Researcher: The target is a helix-turn-helix protein from Alphaproteobacteria, possibly a single domain of it: MTPDQVLSIREALDLTQAELASVMGYGKAVRVSELERGARKPSPAAERLLKAYAAGYRPDDWPKVVSKKGADNG

The starting binder is a nanobody, numbered sequentially rather than by an antibody scheme: EVQLVESGGGLVQAGGSLRLSCVASGIDISKRALAWYRQPPGNERDWVATIVRDFTFYADSVKGRFTVSRDNAKNTLYLQMNSLEPEDTATYYCWDTRRDIWGQGTLVTVSS

The predicted pose of the binder on its target:
Amino acid sequence: MTPDQVLSIREALDLTQAELASVMGYGKAVRVSELERGARKPSPAAERLLKAYAAGYRPDDWPKVVSKKGADNG
Amino acid sequence: EVQLVESGGGLVQAGGSLRLSCVASGIDISKRALAWYRQPPGNERDWVATIVRDFTFYADSVKGRFTVSRDNAKNTLYLQMNSLEPEDTATYYCWDTRRDIWGQGTLVTVSS
Repeated sequence: MTPDQVLSIREALDLTQAELASVMGYGKAVRVSELERGARKPSPAAERLLKAYAAGYRPDDWPKVVSKKGADNG
Repeated sequence: EVQLVESGGGLVQAGGSLRLSCVASGIDISKRALAWYRQPPGNERDWVATIVRDFTFYADSVKGRFTVSRDNAKNTLYLQMNSLEPEDTATYYCWDTRRDIWGQGTLVTVSS
């Protein structure tokens, strides 16, 4: 999984780096920033979890932030 | 409002091919994560494939046989299914992962 793919998934999910870090089980948003810059590769487990989120899996702790921008752009 | 309308299902013999379509309205699919799911008779919906911008990924059971694509000008998502097997028999749905919106589904029956 490439840095651009990680970024594309996060943007499609409408999450901040901090929010994605939380549902990935990372302690800090910098872990997501590293993946998106290519400073670190996602582990096989992280890659599978990113794909699961992109496919629509939502854990109970998924952020409940209402995105006003998403409502108009679909 | 967002609508997703699936079409292209039908009866096909094993080894055959079909292309499913999902026409979207109310969203711009070029920047959305859209997924194909299928529900075999009497079973739960199973994930088939997802497209995020230019990135596509597939369930292991369909890898190499199914291809997702989209036509951004027509706001339409496609699922090309090749080398169909009887276990591919299901109702196929497209799904907008962000809005939790499902289409009505299109039935694919693969006979031996």

How does it sit?

Modeller: Every structure and binding effect here is a computed prediction, and none is a measurement. In the binder's CDR2, Val52 rests on the target's helical Ser8 and Ile9, Phe55 touches Gln5, and Arg53 forms a salt bridge with Glu11. Binder Thr50 and Phe57 meet Ala54 and Lys51 on another helix. Framework Trp47 lies against target Ala55, whose backbone hydrogen-bonds to framework Tyr37. In CDR3, Trp95 covers target Ala55 and Gly56, Thr97 makes a backbone hydrogen bond to Arg58, and Arg98 pairs with Asp14. Ile27 in CDR1 touches the target's terminal Gly74.

Researcher: What does Thr50Trp do in the binder's CDR2?

Modeller: Predicted affinity falls, and the starting design remains the incumbent. Threonine fits against target Ala54, whereas the tryptophan variant has no reliable placement. The large indole probably lacks room so close to the helix.

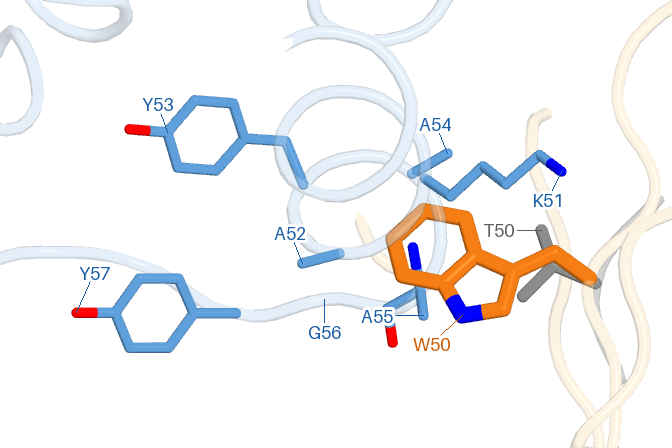
Thr50Trp is laid onto the earlier pose near target Ala54 and Ala55, with the old side chain gray, the new one orange and target residues blue. In every panel, a dashed line is a polar contact in that particular model; the discussion ignores those that don't recur across predictions.

Researcher: And Arg53Asn/Thr97Glu, in CDR2 and CDR3?

Modeller: Predicted binding is reduced, so neither is kept. The variant's position on the target is uncertain. Asparagine lacks the charge that pairs Arg53 with target Glu11, while glutamate adds a charge where Thr97 bonds to target Arg58. Either could be responsible.

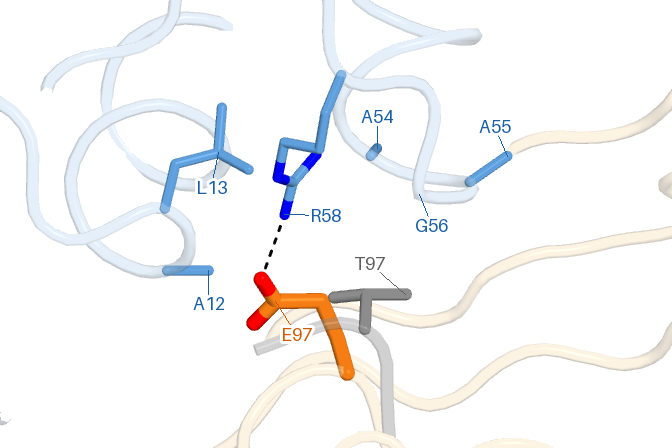
Thr97Glu is shown with target Ala12, Ala54 and Arg58.

Researcher: What about Val52Ile/Thr97Leu, in the same loops?

Modeller: Predicted affinity rises, and this variant becomes the incumbent. Ile52 keeps valine's contacts with target Ser8 and Ile9 and also reaches Ala12. Leu97 gives up the backbone bond to target Arg58 and settles against Ala54. The pose shifts, and binder Thr50 gains a hydrogen bond to the Ala54 backbone. Extra nonpolar bulk plausibly suits these exposed alanines, though the credit belongs to the pair.

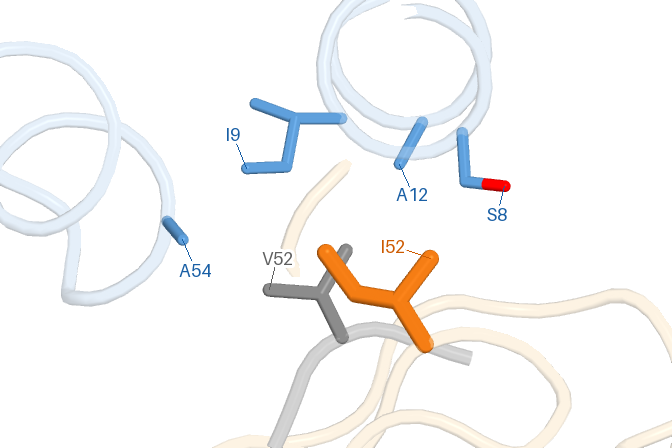
Val52Ile is shown with target Ser8, Ile9 and Ala12.

Researcher: How does Phe57Tyr fare in CDR2?

Modeller: Predicted binding is improved, and Tyr57 is carried forward. In the shifted pose, phenylalanine lies against target Ile9 and Lys51. Tyrosine keeps Lys51 and exchanges the Ile9 contact for a hydrogen bond to Gln5. A ring with a polar tip seems to suit this partly polar spot.

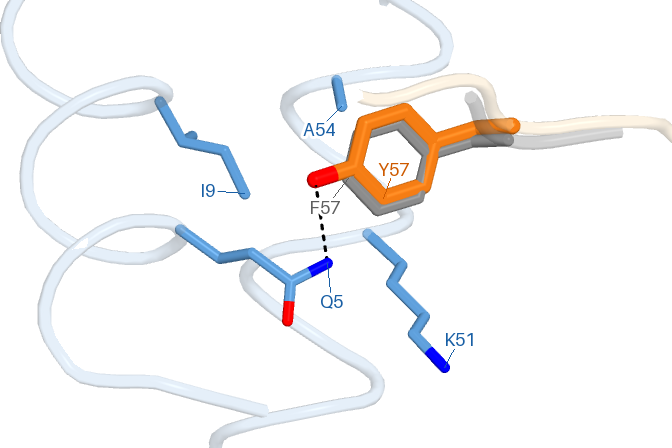
Phe57Tyr is shown with target Gln5, Ile9 and Lys51.

Researcher: What happens with Arg53Thr/Phe55Leu, both in CDR2?

Modeller: Predicted affinity falls sharply, and the incumbent stays. By now Arg53 pairs with target Asp4, and Phe55 spreads over Asp4, Gln5 and Ser8. The variant finds no dependable pose. Removing both the charge and the broad ring probably weakens the hold on this helix.

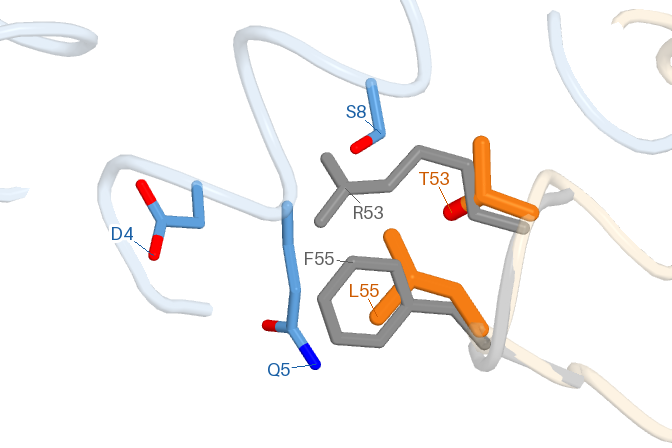
Arg53Thr/Phe55Leu is shown with target Asp4, Gln5 and Ser8.

Researcher: And Leu97Tyr alone, in CDR3?

Modeller: Predicted binding is greatly reduced, so Leu97 stays. Tyrosine replaces leucine's nonpolar contact with target Ala54 by a hydrogen bond to that residue's backbone, while binder Tyr57 loses its bond to target Gln5. The rigid ring may fit poorly enough to disturb the interface elsewhere. A new hydrogen bond need not be a net gain.

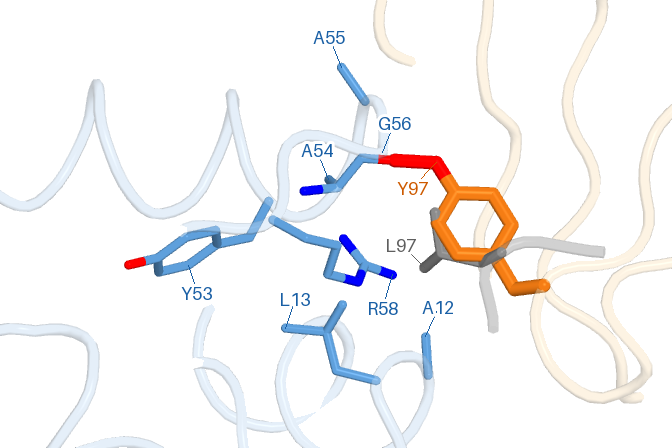
Leu97Tyr is shown with target Ala12, Ala54 and Arg58.

Researcher: What comes of Tyr57Phe/Arg99Phe, in CDR2 and CDR3?

Modeller: Predicted affinity falls, and both are dropped. Phe57 touches target Ile9, Lys51 and Ala54 but cannot hydrogen-bond to Gln5, and binder Ala33 loses contact with target Ala12. Neither residue at 99 engages the target consistently. This agrees with the earlier preference for tyrosine, although an indirect effect from 99 is possible.

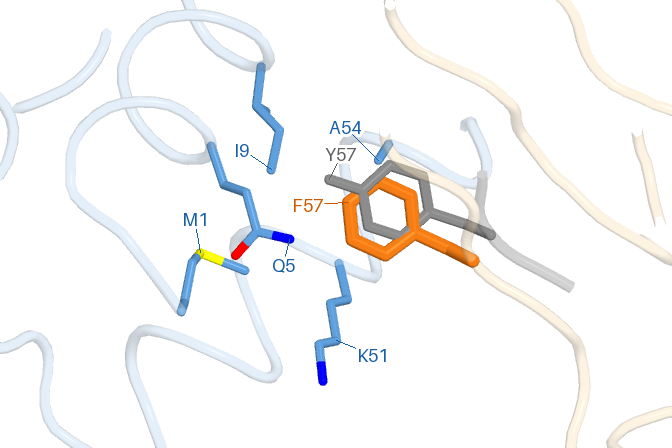
Tyr57Phe is shown with target Gln5, Ile9, Lys51 and Ala54.

Researcher: How about Arg53Leu/Leu97Tyr, again across those loops?

Modeller: There is a large fall in predicted affinity, and the incumbent holds. No convincing complex emerges. Leu53 cannot form arginine's salt bridge with target Asp4, and Tyr97 replaces the leucine against Ala54. Since Leu97Tyr is very costly alone, this says little about position 53.

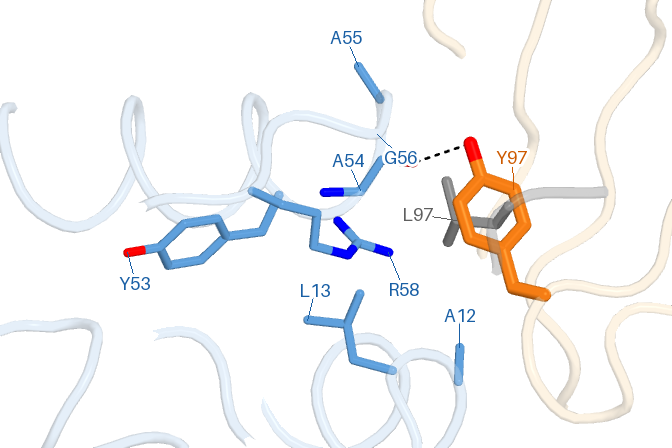
Leu97Tyr is shown among target Ala12, Leu13 and Ala54.

Researcher: What does Tyr57His do in CDR2?

Modeller: It strongly reduces predicted binding, so tyrosine stays. Histidine still touches target Lys51 but makes no bond to Gln5. Binder Phe55 also moves, leaving target Asp4 and Ser8 for Met1, Ile9 and Lys51. The shorter ring may fail both to reach Gln5 and to support its neighbour.

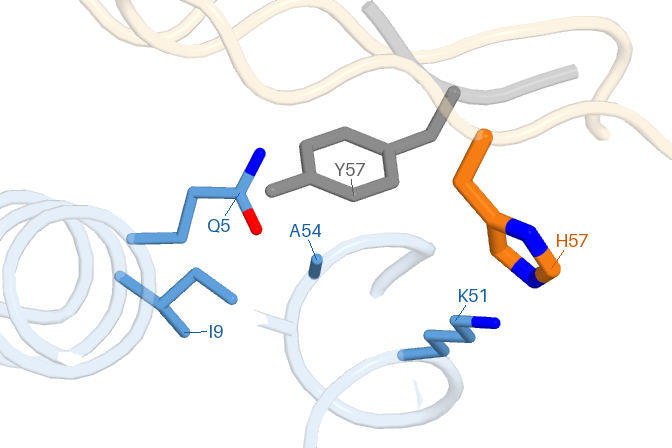
Tyr57His is shown with target Gln5 and Lys51.

Researcher: And Arg53Gln/Tyr57Ile, within CDR2?

Modeller: Predicted binding is reduced, and neither is retained. Gln53 hydrogen-bonds to target Ser8 in place of the Asp4 salt bridge, and Ile57 keeps Lys51 without bonding to Gln5. Binder Phe55 trades target Asp4 for Ile9, while binder Ala33 and Ile52 both lose Ala12. The new bond apparently cannot offset these losses.

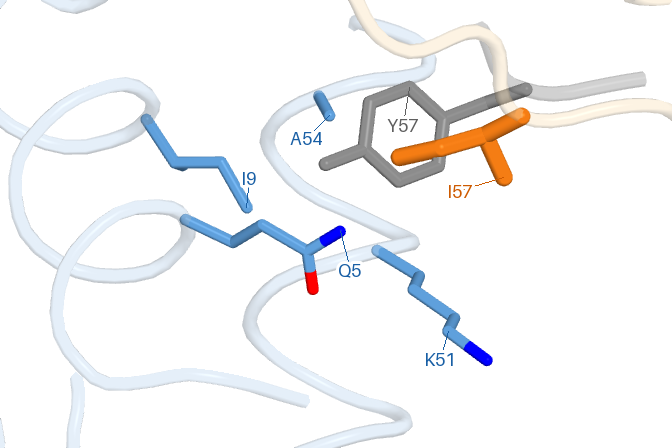
Tyr57Ile is shown with target Gln5, Ile9 and Lys51.

Researcher: What about Tyr57Phe/Leu97Arg, in CDR2 and CDR3?

Modeller: Predicted affinity falls steeply, leaving the incumbent in place. The binding mode is unresolved. Phe57 lacks the hydroxyl for target Gln5, and Arg97 puts a charge where leucine meets Ala54, near the target's own Arg58. Burial or repulsion of that charge could hurt, but its effect is not isolated.

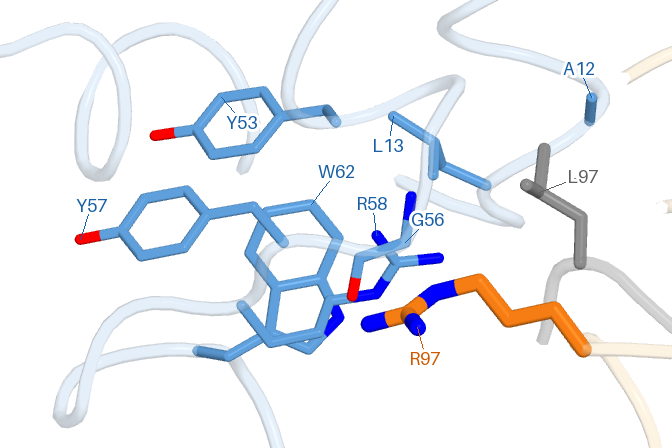
Leu97Arg is laid onto the earlier pose near target Ala12, Leu13 and Arg58.

Researcher: How does Ala33Pro/Arg99Leu, in CDR1 and CDR3, compare?

Modeller: Predicted affinity rises, and both enter the incumbent. Pro33 touches target Ala12 just as alanine does, and neither arginine nor leucine at 99 has a lasting target contact. The contacts do not explain the gain. Proline might stiffen its loop, but either substitution could matter.

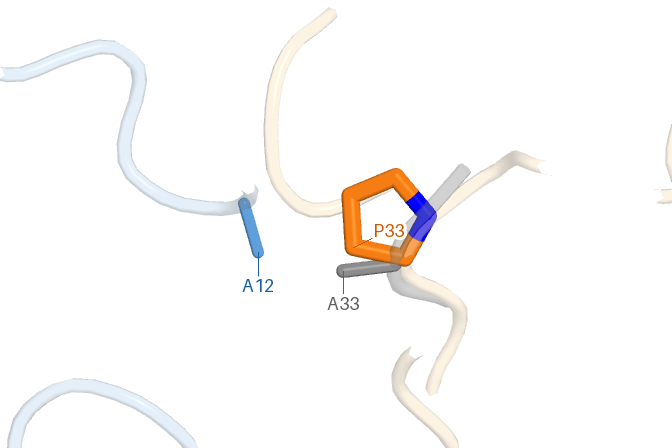
Ala33Pro is shown with target Ala12.

Researcher: And Ile52Val/Leu97Tyr, in CDR2 and CDR3?

Modeller: Predicted binding is much reduced, so both are discarded. The variant cannot be placed with confidence. Valine shortens the side chain covering target Ser8, Ile9 and Ala12, and tyrosine again replaces the leucine on Ala54. Given its result alone, Tyr97 may be enough to explain the loss.

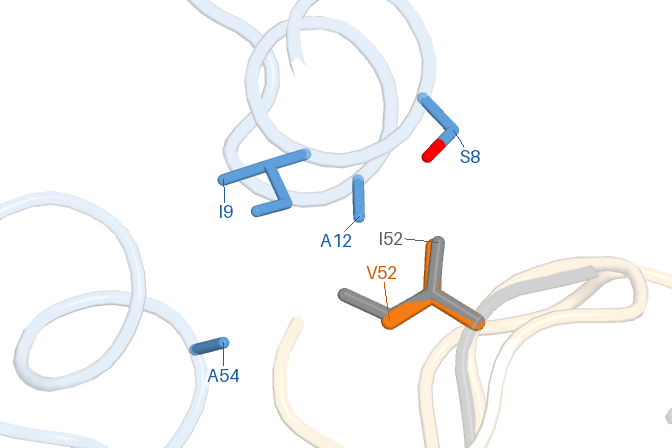
Ile52Val is laid onto the earlier pose beside target Ser8, Ile9 and Ala12.

Researcher: What follows from Asp28Ser/Leu97Met, in CDR1 and CDR3?

Modeller: Predicted binding is improved, making this the incumbent. Met97 keeps leucine's contact with target Ala54 and extends to Ala12, while binder Arg98 gains a hydrogen bond to the backbone of target Glu11. A flexible, unbranched side chain seems suited to spanning the helices. Position 28 has no persistent target contact before or after, but serine may still contribute.

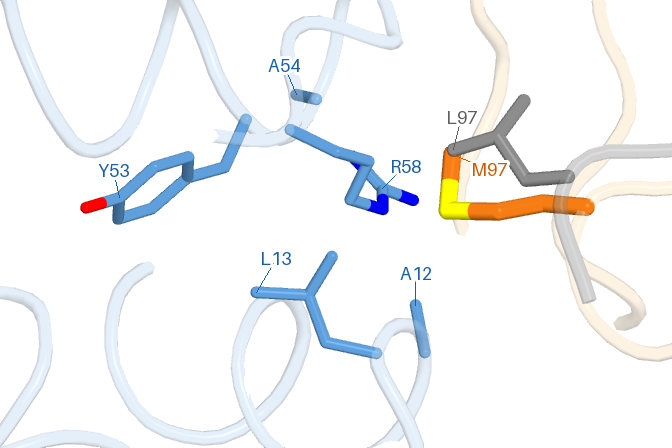
Leu97Met is shown with target Ala12 and Ala54.

Researcher: What of Thr50Gln/Arg98Phe, in CDR2 and CDR3?

Modeller: Predicted affinity falls a long way, and neither is adopted. No trustworthy pose remains. Thr50 both touches target Ala54 and bonds to its backbone, a close fit that glutamine may be too long for. Arg98 lies along target Ala12, bonds to the Glu11 backbone and pairs with Asp14, and phenylalanine can supply neither polar interaction.

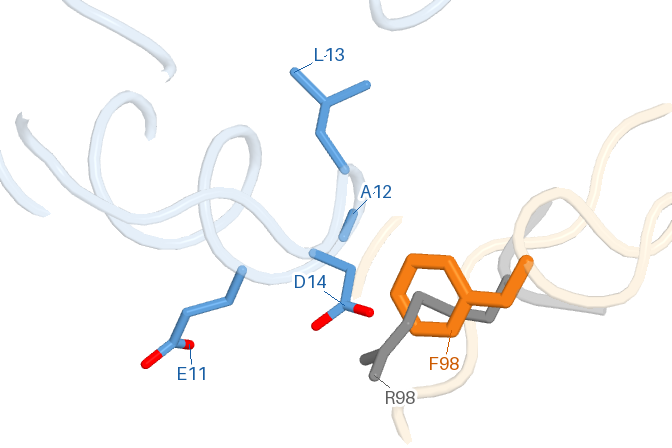
Arg98Phe is laid onto the earlier pose near target Glu11, Ala12 and Asp14.

Researcher: And Phe55Ile/Met97Leu, in those same loops?

Modeller: Predicted binding is heavily reduced, so the incumbent stands. The variant's placement is doubtful. Isoleucine removes the flat ring over target Asp4, Gln5 and Ser8, and leucine replaces the methionine spanning Ala12 and Ala54. Earlier incumbents accommodate Leu97, which points toward position 55 without proving it.

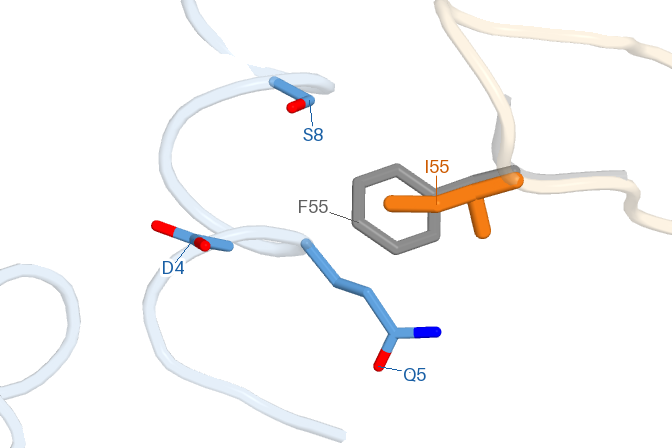
Phe55Ile is shown with target Asp4, Gln5 and Ser8.

Researcher: Which design comes out best overall?

Modeller: The one carrying Asp28Ser/Ala33Pro/Val52Ile/Phe57Tyr/Thr97Met/Arg99Leu. Its predicted binding is greatly improved over the start, and its interface is modelled with confidence. Its sequence is: EVQLVESGGGLVQAGGSLRLSCVASGISISKRPLAWYRQPPGNERDWVATIIRDFTYYADSVKGRFTVSRDNAKNTLYLQMNSLEPEDTATYYCWDMRLDIWGQGTLVTVSS

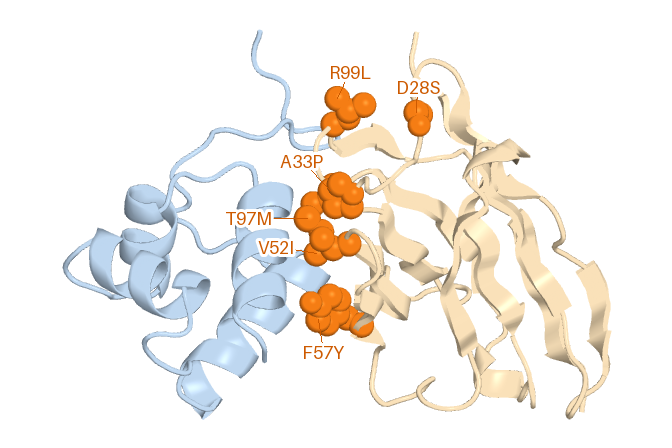
The final complex has the target in pale blue, the binder in pale orange and the side chains that differ from the start as orange spheres.

Researcher: What does this target want from a binder?

Modeller: The predictions favor close nonpolar cover over the target's Ile9, Ala12 and Ala54. Binder Ile52, Met97 and Pro33 converge on Ala12, with Ile52 also reaching Ile9 and Met97 reaching Ala54. Compact Thr50 bonds to the Ala54 backbone, and framework Tyr37 and Trp47, never varied, hold Ala55.

Around that core, they favor binder arginines at 53 and 98, facing target Asp4 and Asp14, and phenylalanine at 55, although these positions are only changed alongside others. Tyrosine is the preferred residue at binder position 57. In the final complex it lies against target Lys51 and Ala54 without the Gln5 hydrogen bond, so that bond may not be its whole value.

The clearest substitutions to avoid, each lowering predicted affinity alone, are tryptophan at 50, tyrosine at 97 and histidine at 57. Paired substitutions also argue, less firmly, against a charge at 97, an aliphatic residue at 55, or giving up either arginine.